Design review of a minibinder against a Roadblock/LAMTOR2 domain protein

The target is a Roadblock/LAMTOR2 domain-containing protein from unclassified Euryarchaeota, and the sequence used may be one domain of it. Its site consists of a helical stretch, an exposed strand and the loop between them.

Target sequence: MDETLHRILNDLVAMPPVEGAMVLTSRGRILAACIPGGTDAKSLARECREVLDAGTETLAPDGSDLVRVDLRGTGGSTVVLRAGKDAILAVMTSTRTPESLSLELSRAAEAVRRAVR

Starting 75-residue binder: EEEIRLPKDSGNVSLLVSFVDGKFKIYIKFDDDKLYEYEFTIDEPPDPFQKIILAALRLAASDDDEVEIKFFFED

In silico complex, binder last:
């Protein structure tokens, strides 16, 4: 499981705009991470879970699930995706248009969903 | 000012957030049209909407002048 997750994350960070990625449990515990040294991964993981939980509670239309949140700042963007009911994929990028990565991010989220069962 | 209403039956929602002079200013967009704007300070404890804003600012990691948050839903 951990080797599979690290392979998924390594493939993600090999793409030029991707600067880091991590896989979390649905409660925000880190299962695997490929992020720059010195980064507070636990704090980032907590914030990713909180955005998904609060977004679901506040904004989800009836009958819909919150599956992705894009957070665009001046220096790039972070994409937080649900990977099934048990996992979260977080990807940090230097692009301000993370929509250009959607196919690769969806593939990675599906791979994480299958690995975290 | 009219009270803001969040669109609960929309497929995608964007929030444009800036923090100026100790206050948050938020524009809510649906399909790139600005629908609502309002100002607030953070409550103690923050409500769920304010938690989204705080988490987004921390995750953006660079400037807190402006962040865009885009939500994607599936049935």
């Amino acid at each position: 499981m951990d080797e599979t997750l690290h392979r998924i994350l390594n493939d993600l960070v090999a793409m030029p705009p991707v600067e880091g990625a991590m896989v979390l449990t649905s409660r925000g515990r880190i299962l695997a991470a490929c992020i720059p040294g010195g980064t507070d991964a636990k704090s980032l993981a907590r914030e990713c879970r909180e955005v998904l939980d609060a977004g679901t509670e506040t904004l989800a239309p009836d009958g819909s699930d919150l599956v992705r949140v894009d957070l665009r700042g001046t220096g790039g963007s972070t994409v937080v995706l649900r990977a099934g009911k048990d996992a979260i994929l977080a990807v940090m990028t230097s692009t301000r248009t993370p929509e250009s990565l959607s196919l690769e991010l969806s593939r990675a989220a599906e791979a994480v969903r299958r690995a975290v069962r | 000012e009219e009270e803001i209403r969040l669109p609960k039956d929309s497929g995608n929602v964007s929030l444009l957030v800036s923090f100026v002079d100790g206050k948050f200013k938020i524009y809510i967009k649906f399909d790139d049209d600005k629908l609502y704007e309002y100002e607030f300070t953070i409550d103690e404890p923050p409500d769920p909407f304010q938690k989204i804003i705080l988490a987004a600012l921390r995750l953006a990691a660079s400037d807190d002048d402006e962040v865009e948050i885009k939500f994607f839903f599936e049935d």

The starting binder laid its first helix against target residues 44 to 59, and paired its fourth strand with target residues 65 to 72 through backbone hydrogen bonds. Each variant was made from, and compared with, the best design so far, called the parent. All structures and effects on binding were computed, and none has been tested by experiment.

Variant 1. The binder received lysine in place of helix residue Ala56, which grazed target Val51 and Leu71, and glycine in place of loop residue Asp63, which grazed target Thr74. The predicted effect was to reduce binding. Neither new residue held a steady contact, and binder Lys70 lost its salt bridge to target Glu99. Lysine may have suited its nonpolar surroundings poorly, or glycine may have loosened the loop.

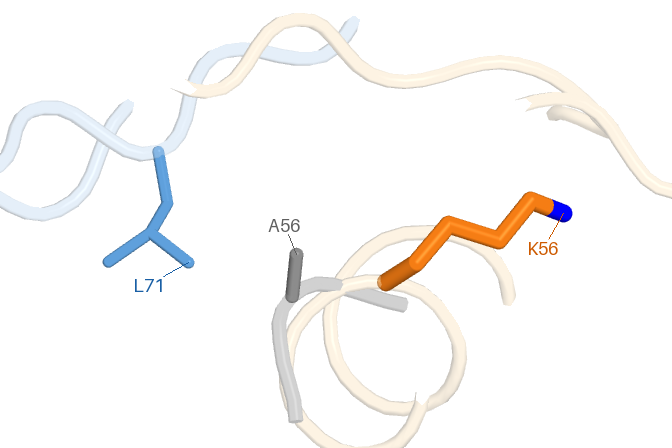
Lysine in place of binder Ala56 near target Leu71, with the old side chain gray, the new one orange and target residues blue. Only one of the repeated predictions is pictured each time, with dashes for its possible hydrogen bonds; the discussion ignores those that don't recur across predictions.

Variant 2. The binder's helix took arginine in place of Lys51, which brushed target Ala54, and histidine in place of Ile52, which lay against target Ala54 and Gly55. Its modeled grip tightened, and this became the parent. Arg51 formed salt bridges with target Glu50 and Glu57. His52 kept the old contacts, added target Val51 and Leu59, and hydrogen-bonded to the Val51 backbone. Both supplied polar interactions that plausibly helped, though their shares could not be separated.

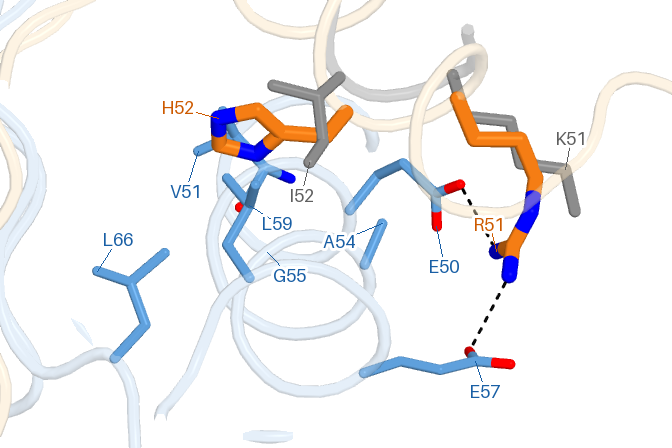
Arginine and histidine in place of binder Lys51 and Ile52, beside target Glu50, Val51, Ala54, Gly55 and Glu57.

Variant 3. Methionine went in place of binder Leu59, which nestled among target Leu44, Glu47, Cys48, Val51 and Leu71, and leucine in place of Ile69, which touched target Leu71. Predicted binding deteriorated. Met59 reached target Val80 but lost a backbone hydrogen bond to target Thr78, while Leu69 kept its contact. Methionine's flexibility or leucine's weaker preference for strands might have been the cost.

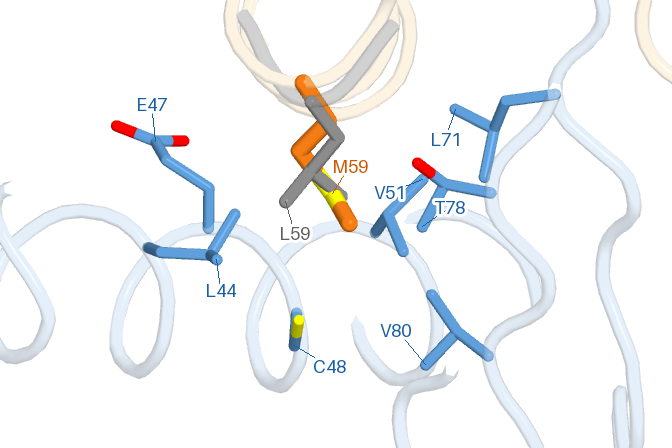
Methionine in place of binder Leu59, among target Leu44, Cys48, Val51, Leu71 and Val80.

Variant 4. The swaps were isoleucine in place of binder Ala55, which sat against target Glu47, Glu50 and Val51, and leucine in place of Glu68, which formed a salt bridge with target Arg72. The outcome was a large predicted loss of binding. Leu68 kept the backbone pairing but could not supply the salt bridge. Ile55 lost target Glu50, and binder Arg51 lost its bridge to target Glu57, suggesting that the extra bulk disturbed the fit between the helices.

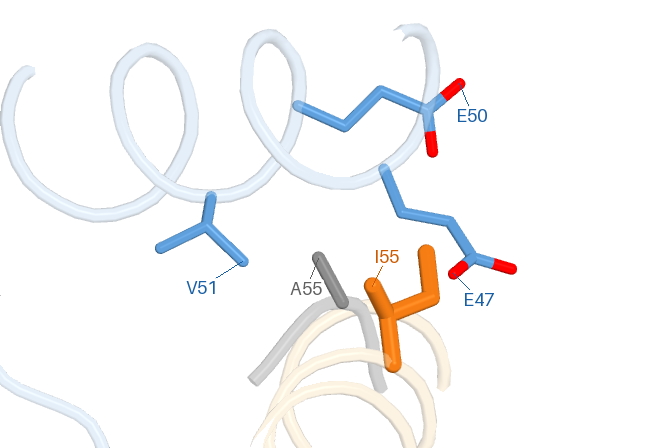
Isoleucine in place of binder Ala55, facing target Glu47, Glu50 and Val51.

Variant 5. In the binder's N-terminal loop, threonine went in place of Glu3, which had no steady contact, and lysine in place of Arg5, which hydrogen-bonded to the target Ala60 backbone. This did essentially nothing to predicted binding, and the parent was retained. Both new residues touched target Thr58, and Lys5 bonded to the target Glu57 backbone instead, apparently an even trade.

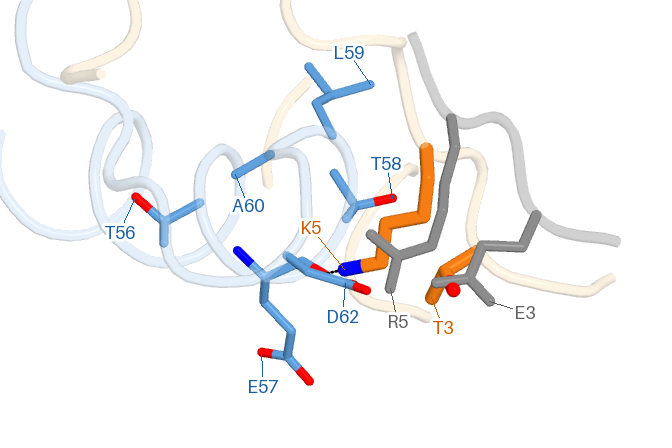
Threonine and lysine in place of binder Glu3 and Arg5, near target Glu57, Thr58 and Ala60.

Variant 6. The binder was given glutamate in place of Ala55, beside target Glu47, Glu50 and Val51, and lysine in place of Leu59, in the pocket around target Leu44, Cys48 and Leu71. Its modeled grip loosened sharply, and the complex could not be placed reliably. In the parent's arrangement, glutamate would have faced like charges and lysine would have buried a charge among nonpolar groups. Either could explain the loss.

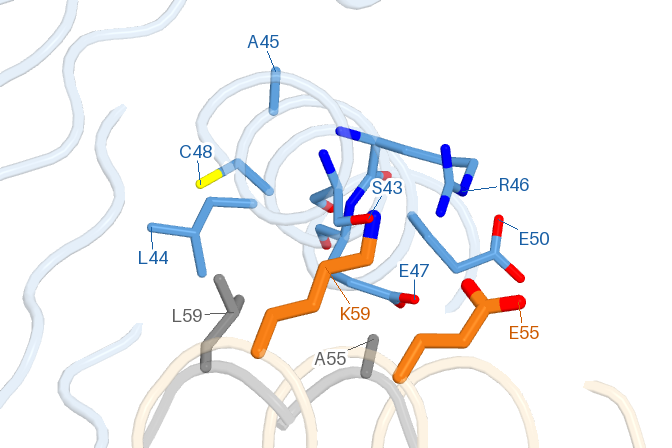
Glutamate and lysine in place of binder Ala55 and Leu59, laid onto the parent's pose near target Leu44, Glu47, Cys48 and Glu50.

Variant 7. Valine went in place of binder Leu59, in that same pocket, and threonine in place of Phe72, which lay across target Arg68 and Asp70. Predicted binding declined. Val59 kept most pocket contacts but lost target Val51. Thr72 preserved the strand pairing but no longer reached target Asp70, and binder Lys70 lost its bridge to target Glu99. Removing the broad aromatic ring may have mattered, though the swaps were not isolated.

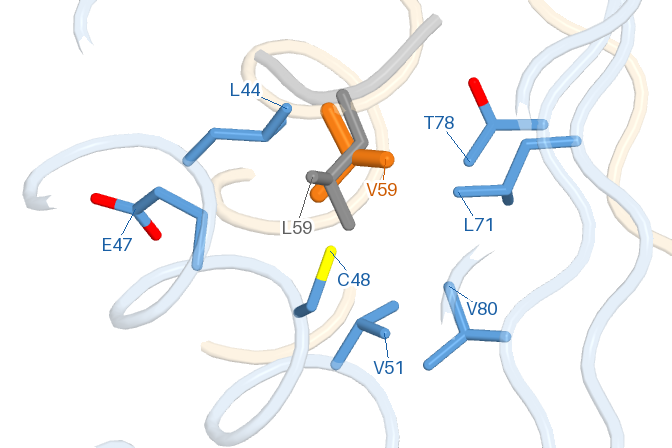
Valine in place of binder Leu59, among target Leu44, Glu47, Cys48, Leu71 and Thr78.

Variant 8. The swaps were tyrosine in place of binder Arg5, which bonded to the target Ala60 backbone, and glutamate in place of Arg51, which bridged target Glu50 and Glu57. The computed outcome was a large loss of binding. Neither newcomer made steady contact, and binder His52 lost its hydrogen bond to target Val51. Reversing the charge beside two glutamates probably turned attraction into repulsion.

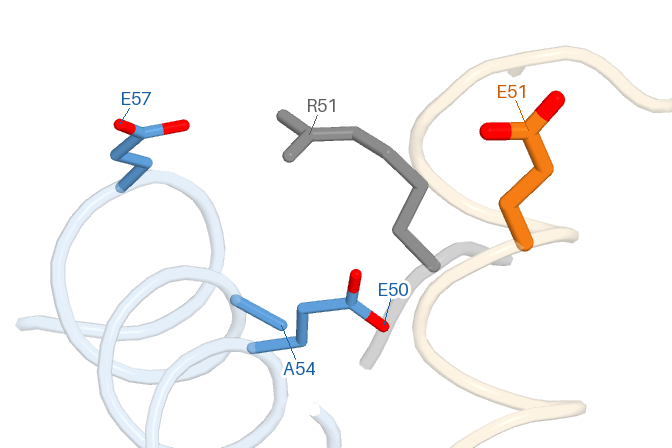
Glutamate in place of binder Arg51, near target Glu50, Ala54 and Glu57.

Variant 9. The binder's fourth strand received phenylalanine in place of Val67, which touched target Leu71, and leucine in place of Phe71, which rested on target Leu59 and Leu66. The predicted effect was to improve binding, and both swaps were carried forward. Phe67 only skimmed target Arg72, while Leu71 met target Leu66 and Val69. These contacts did not explain the gain, although leucine may have fitted the nonpolar patch more comfortably.

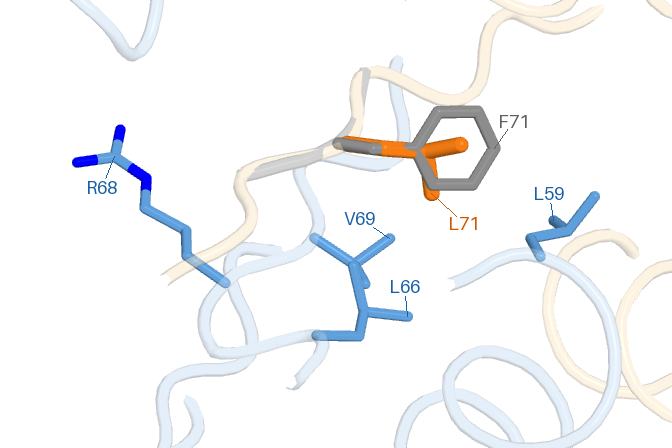
Leucine in place of binder Phe71, near target Leu59, Leu66 and Val69.

Variant 10. The binder took serine in place of helix residue Phe49, which covered target Thr58 and Leu59, and tyrosine in place of Phe67, which skimmed target Arg72. Its predicted grip was greatly weakened, with no dependable bound arrangement. Losing the nonpolar cover at position 49 seemed the likelier cause, since the other swap added only a hydroxyl group.

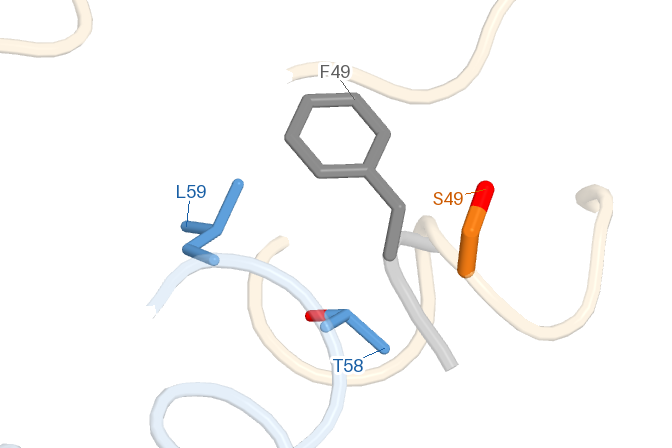
Serine in place of binder Phe49, near target Thr58 and Leu59.

Variant 11. In the binder's helix, valine went in place of Pro48, which touched target Glu57, and histidine in place of Ala56, which grazed target Val51 and Leu71. Predicted binding deteriorated severely. Val48 only brushed target Ala54. His56 contacted target Glu47, Cys48, Val51 and Leu71 and bonded to the Glu47 backbone, but binder Arg51 lost both salt bridges. The new contacts may have come at the price of shifting the helix.

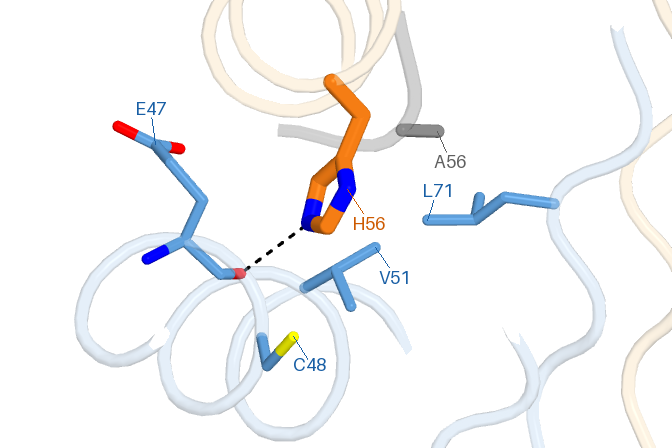
Histidine in place of binder Ala56, among target Glu47, Cys48, Val51 and Leu71.

Variant 12. The swaps were isoleucine in place of binder Leu59, which contacted target Glu47, Cys48, Val51 and Leu71, and alanine in place of loop residue Ser62, which bonded to the target Thr74 backbone. Predicted binding showed no real change, and the parent stayed. Ile59 kept those pocket contacts and added target Leu44, while Ala62 made no steady contact. The pocket apparently accepted another branched nonpolar residue, and the serine's bond seemed dispensable.

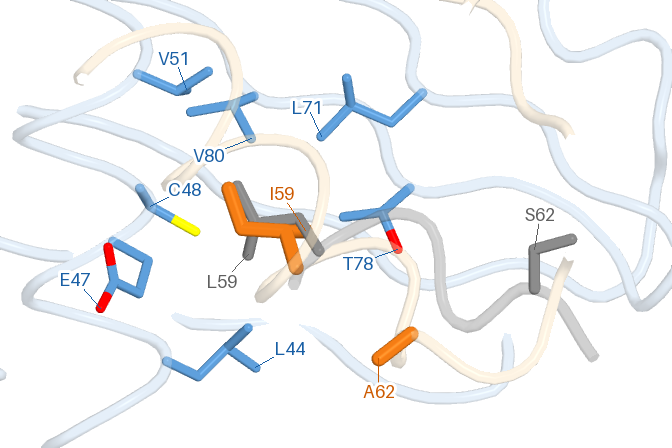
Isoleucine and alanine in place of binder Leu59 and Ser62, with target Leu44, Cys48, Val51 and Leu71.

Variant 13. Phenylalanine went in place of binder loop residue Pro7, which grazed target Pro61, and tyrosine in place of His52, which lay on target Val51, Ala54, Gly55 and Leu59. The modeled effect was to reduce binding greatly. Phe7 still only grazed its neighbor. Tyr52 kept the packing but lost histidine's hydrogen bond to the target Val51 backbone. That bond may have been important, although removing the proline could also have unsettled the loop.

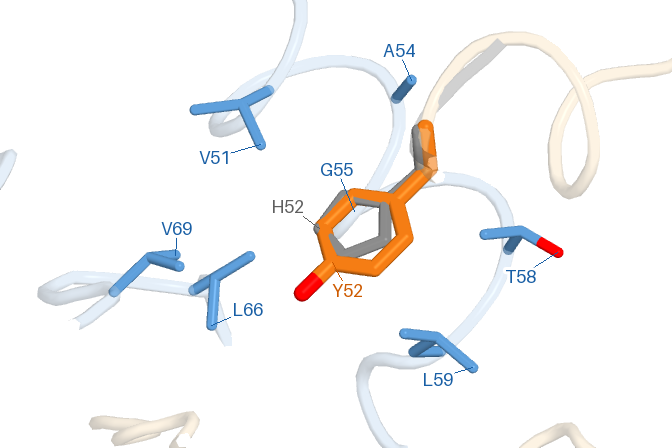
Tyrosine in place of binder His52, near target Val51, Ala54, Gly55 and Leu59.

Variant 14. The binder was altered with isoleucine in place of the pocket residue Leu59 and arginine in place of Leu71, which rested on target Leu66 and Val69. Its computed grip loosened drastically, and no trustworthy complex emerged. Because the same parent had tolerated Ile59 in variant 12, the likely cause was arginine forcing a charge into a nonpolar patch.

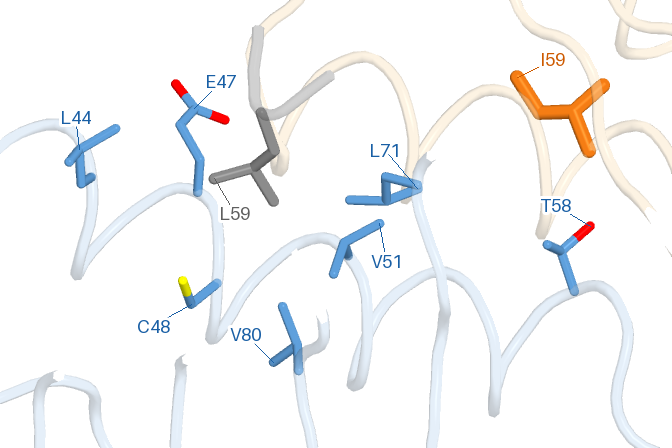
Isoleucine in place of binder Leu59, laid onto the parent's pose among target Leu44, Cys48, Val51 and Leu71.

Variant 15. The binder's helix took valine in place of the pocket residue Leu59 and leucine in place of Ala60, which barely reached target Leu71 and Gly73. Predicted binding improved, making this the parent. Val59 contacted target Leu44, Glu47, Cys48, Leu71 and Thr78, Leu60 settled against target Leu71 and Arg72, and binder His52 gained a bond to the target Gly55 backbone. The smaller and larger side chains may have complemented each other, since valine had been part of a predicted loss in variant 7.

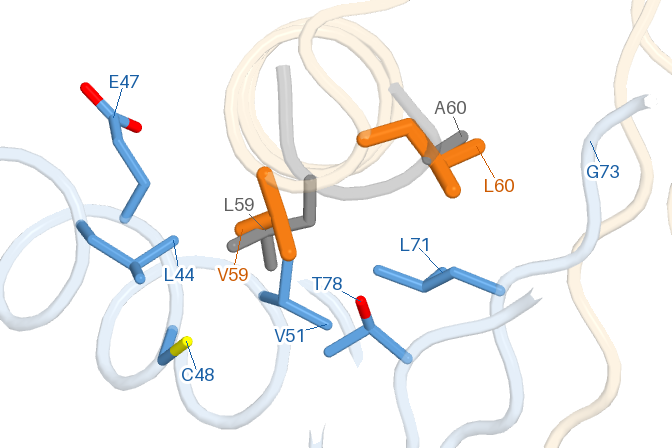
Valine and leucine in place of binder Leu59 and Ala60, near target Leu44, Cys48, Leu71, Gly73 and Thr78.

Variant 16. The swaps were leucine in place of binder helix residue Ile53, which had no steady contact, and arginine in place of Phe72, which lay across target Arg68 and Asp70. The outcome was a heavy predicted loss of binding. Leu53 only grazed target Val51 and Leu71. Binder Arg72 kept the backbone pairing but lost target Asp70 and sat close to target Arg68, where like charges probably repelled.

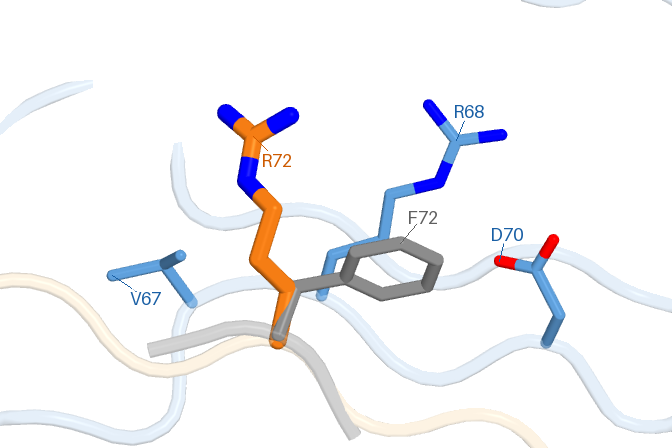
Arginine in place of binder Phe72, near target Val67, Arg68 and Asp70.

Variant 17. Threonine went in place of binder Glu3, which had no steady contact, and arginine in place of Phe72, over target Arg68 and Asp70. The predicted effect was to reduce binding sharply, leaving no reliable pose. Thr3 had seemed harmless in variant 5, so arginine at position 72, shared with variant 16, was the probable cause.

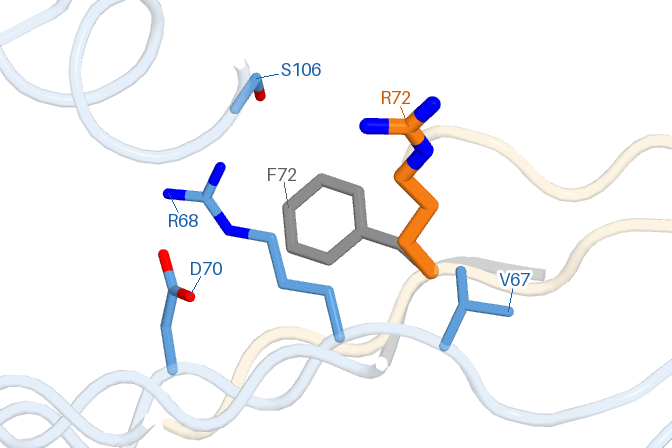
Arginine in place of binder Phe72, with target Val67, Arg68, Asp70 and Ser106.

The best design overall was variant 15, which carried Arg51, His52, Val59, Leu60, Phe67 and Leu71. It had a confidently modeled interface and was predicted to bind far better than the starting binder.

Final binder sequence: EEEIRLPKDSGNVSLLVSFVDGKFKIYIKFDDDKLYEYEFTIDEPPDPFQRHILAALRVLASDDDEFEIKLFFED

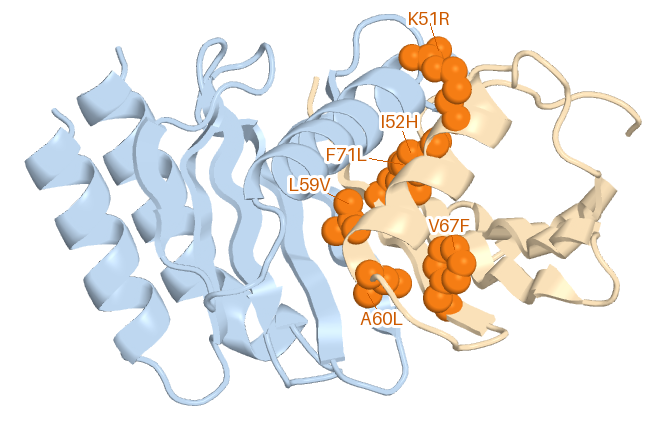
The final complex, with the target pale blue, the binder pale orange and side chains that differ from the start as orange spheres.

The predictions favored a helix and a paired strand that together covered the target's nonpolar patches, with complementary charges at the edges. Because swaps came in pairs, each preference remains an inference.

On the binder's helix, they favored arginine at 51 for target Glu50 and Glu57, histidine at 52 for the target backbone at Val51 and Gly55, and phenylalanine at 49 over target Thr58 and Leu59. Positions 55 and 56 did best as alanine. Position 59 suited a branched nonpolar residue in the pocket around target Leu44, Cys48 and Leu71, best of all valine alongside leucine at 60.

On the binder's strand, they favored intact backbone pairing, glutamate at 68 for target Arg72, and lysine at 70 for target Glu99. Leucine at 71, introduced with phenylalanine at 67, suited target Leu66 and Val69, while phenylalanine at 72 suited target Arg68 and Asp70.

The predictions argued against charges at binder positions 59 and 71, acidic residues at 51 or 55, bulk at 55 or 56, tyrosine at 52, and giving up the aromatic ring at 49 or 72, especially for an arginine facing target Arg68.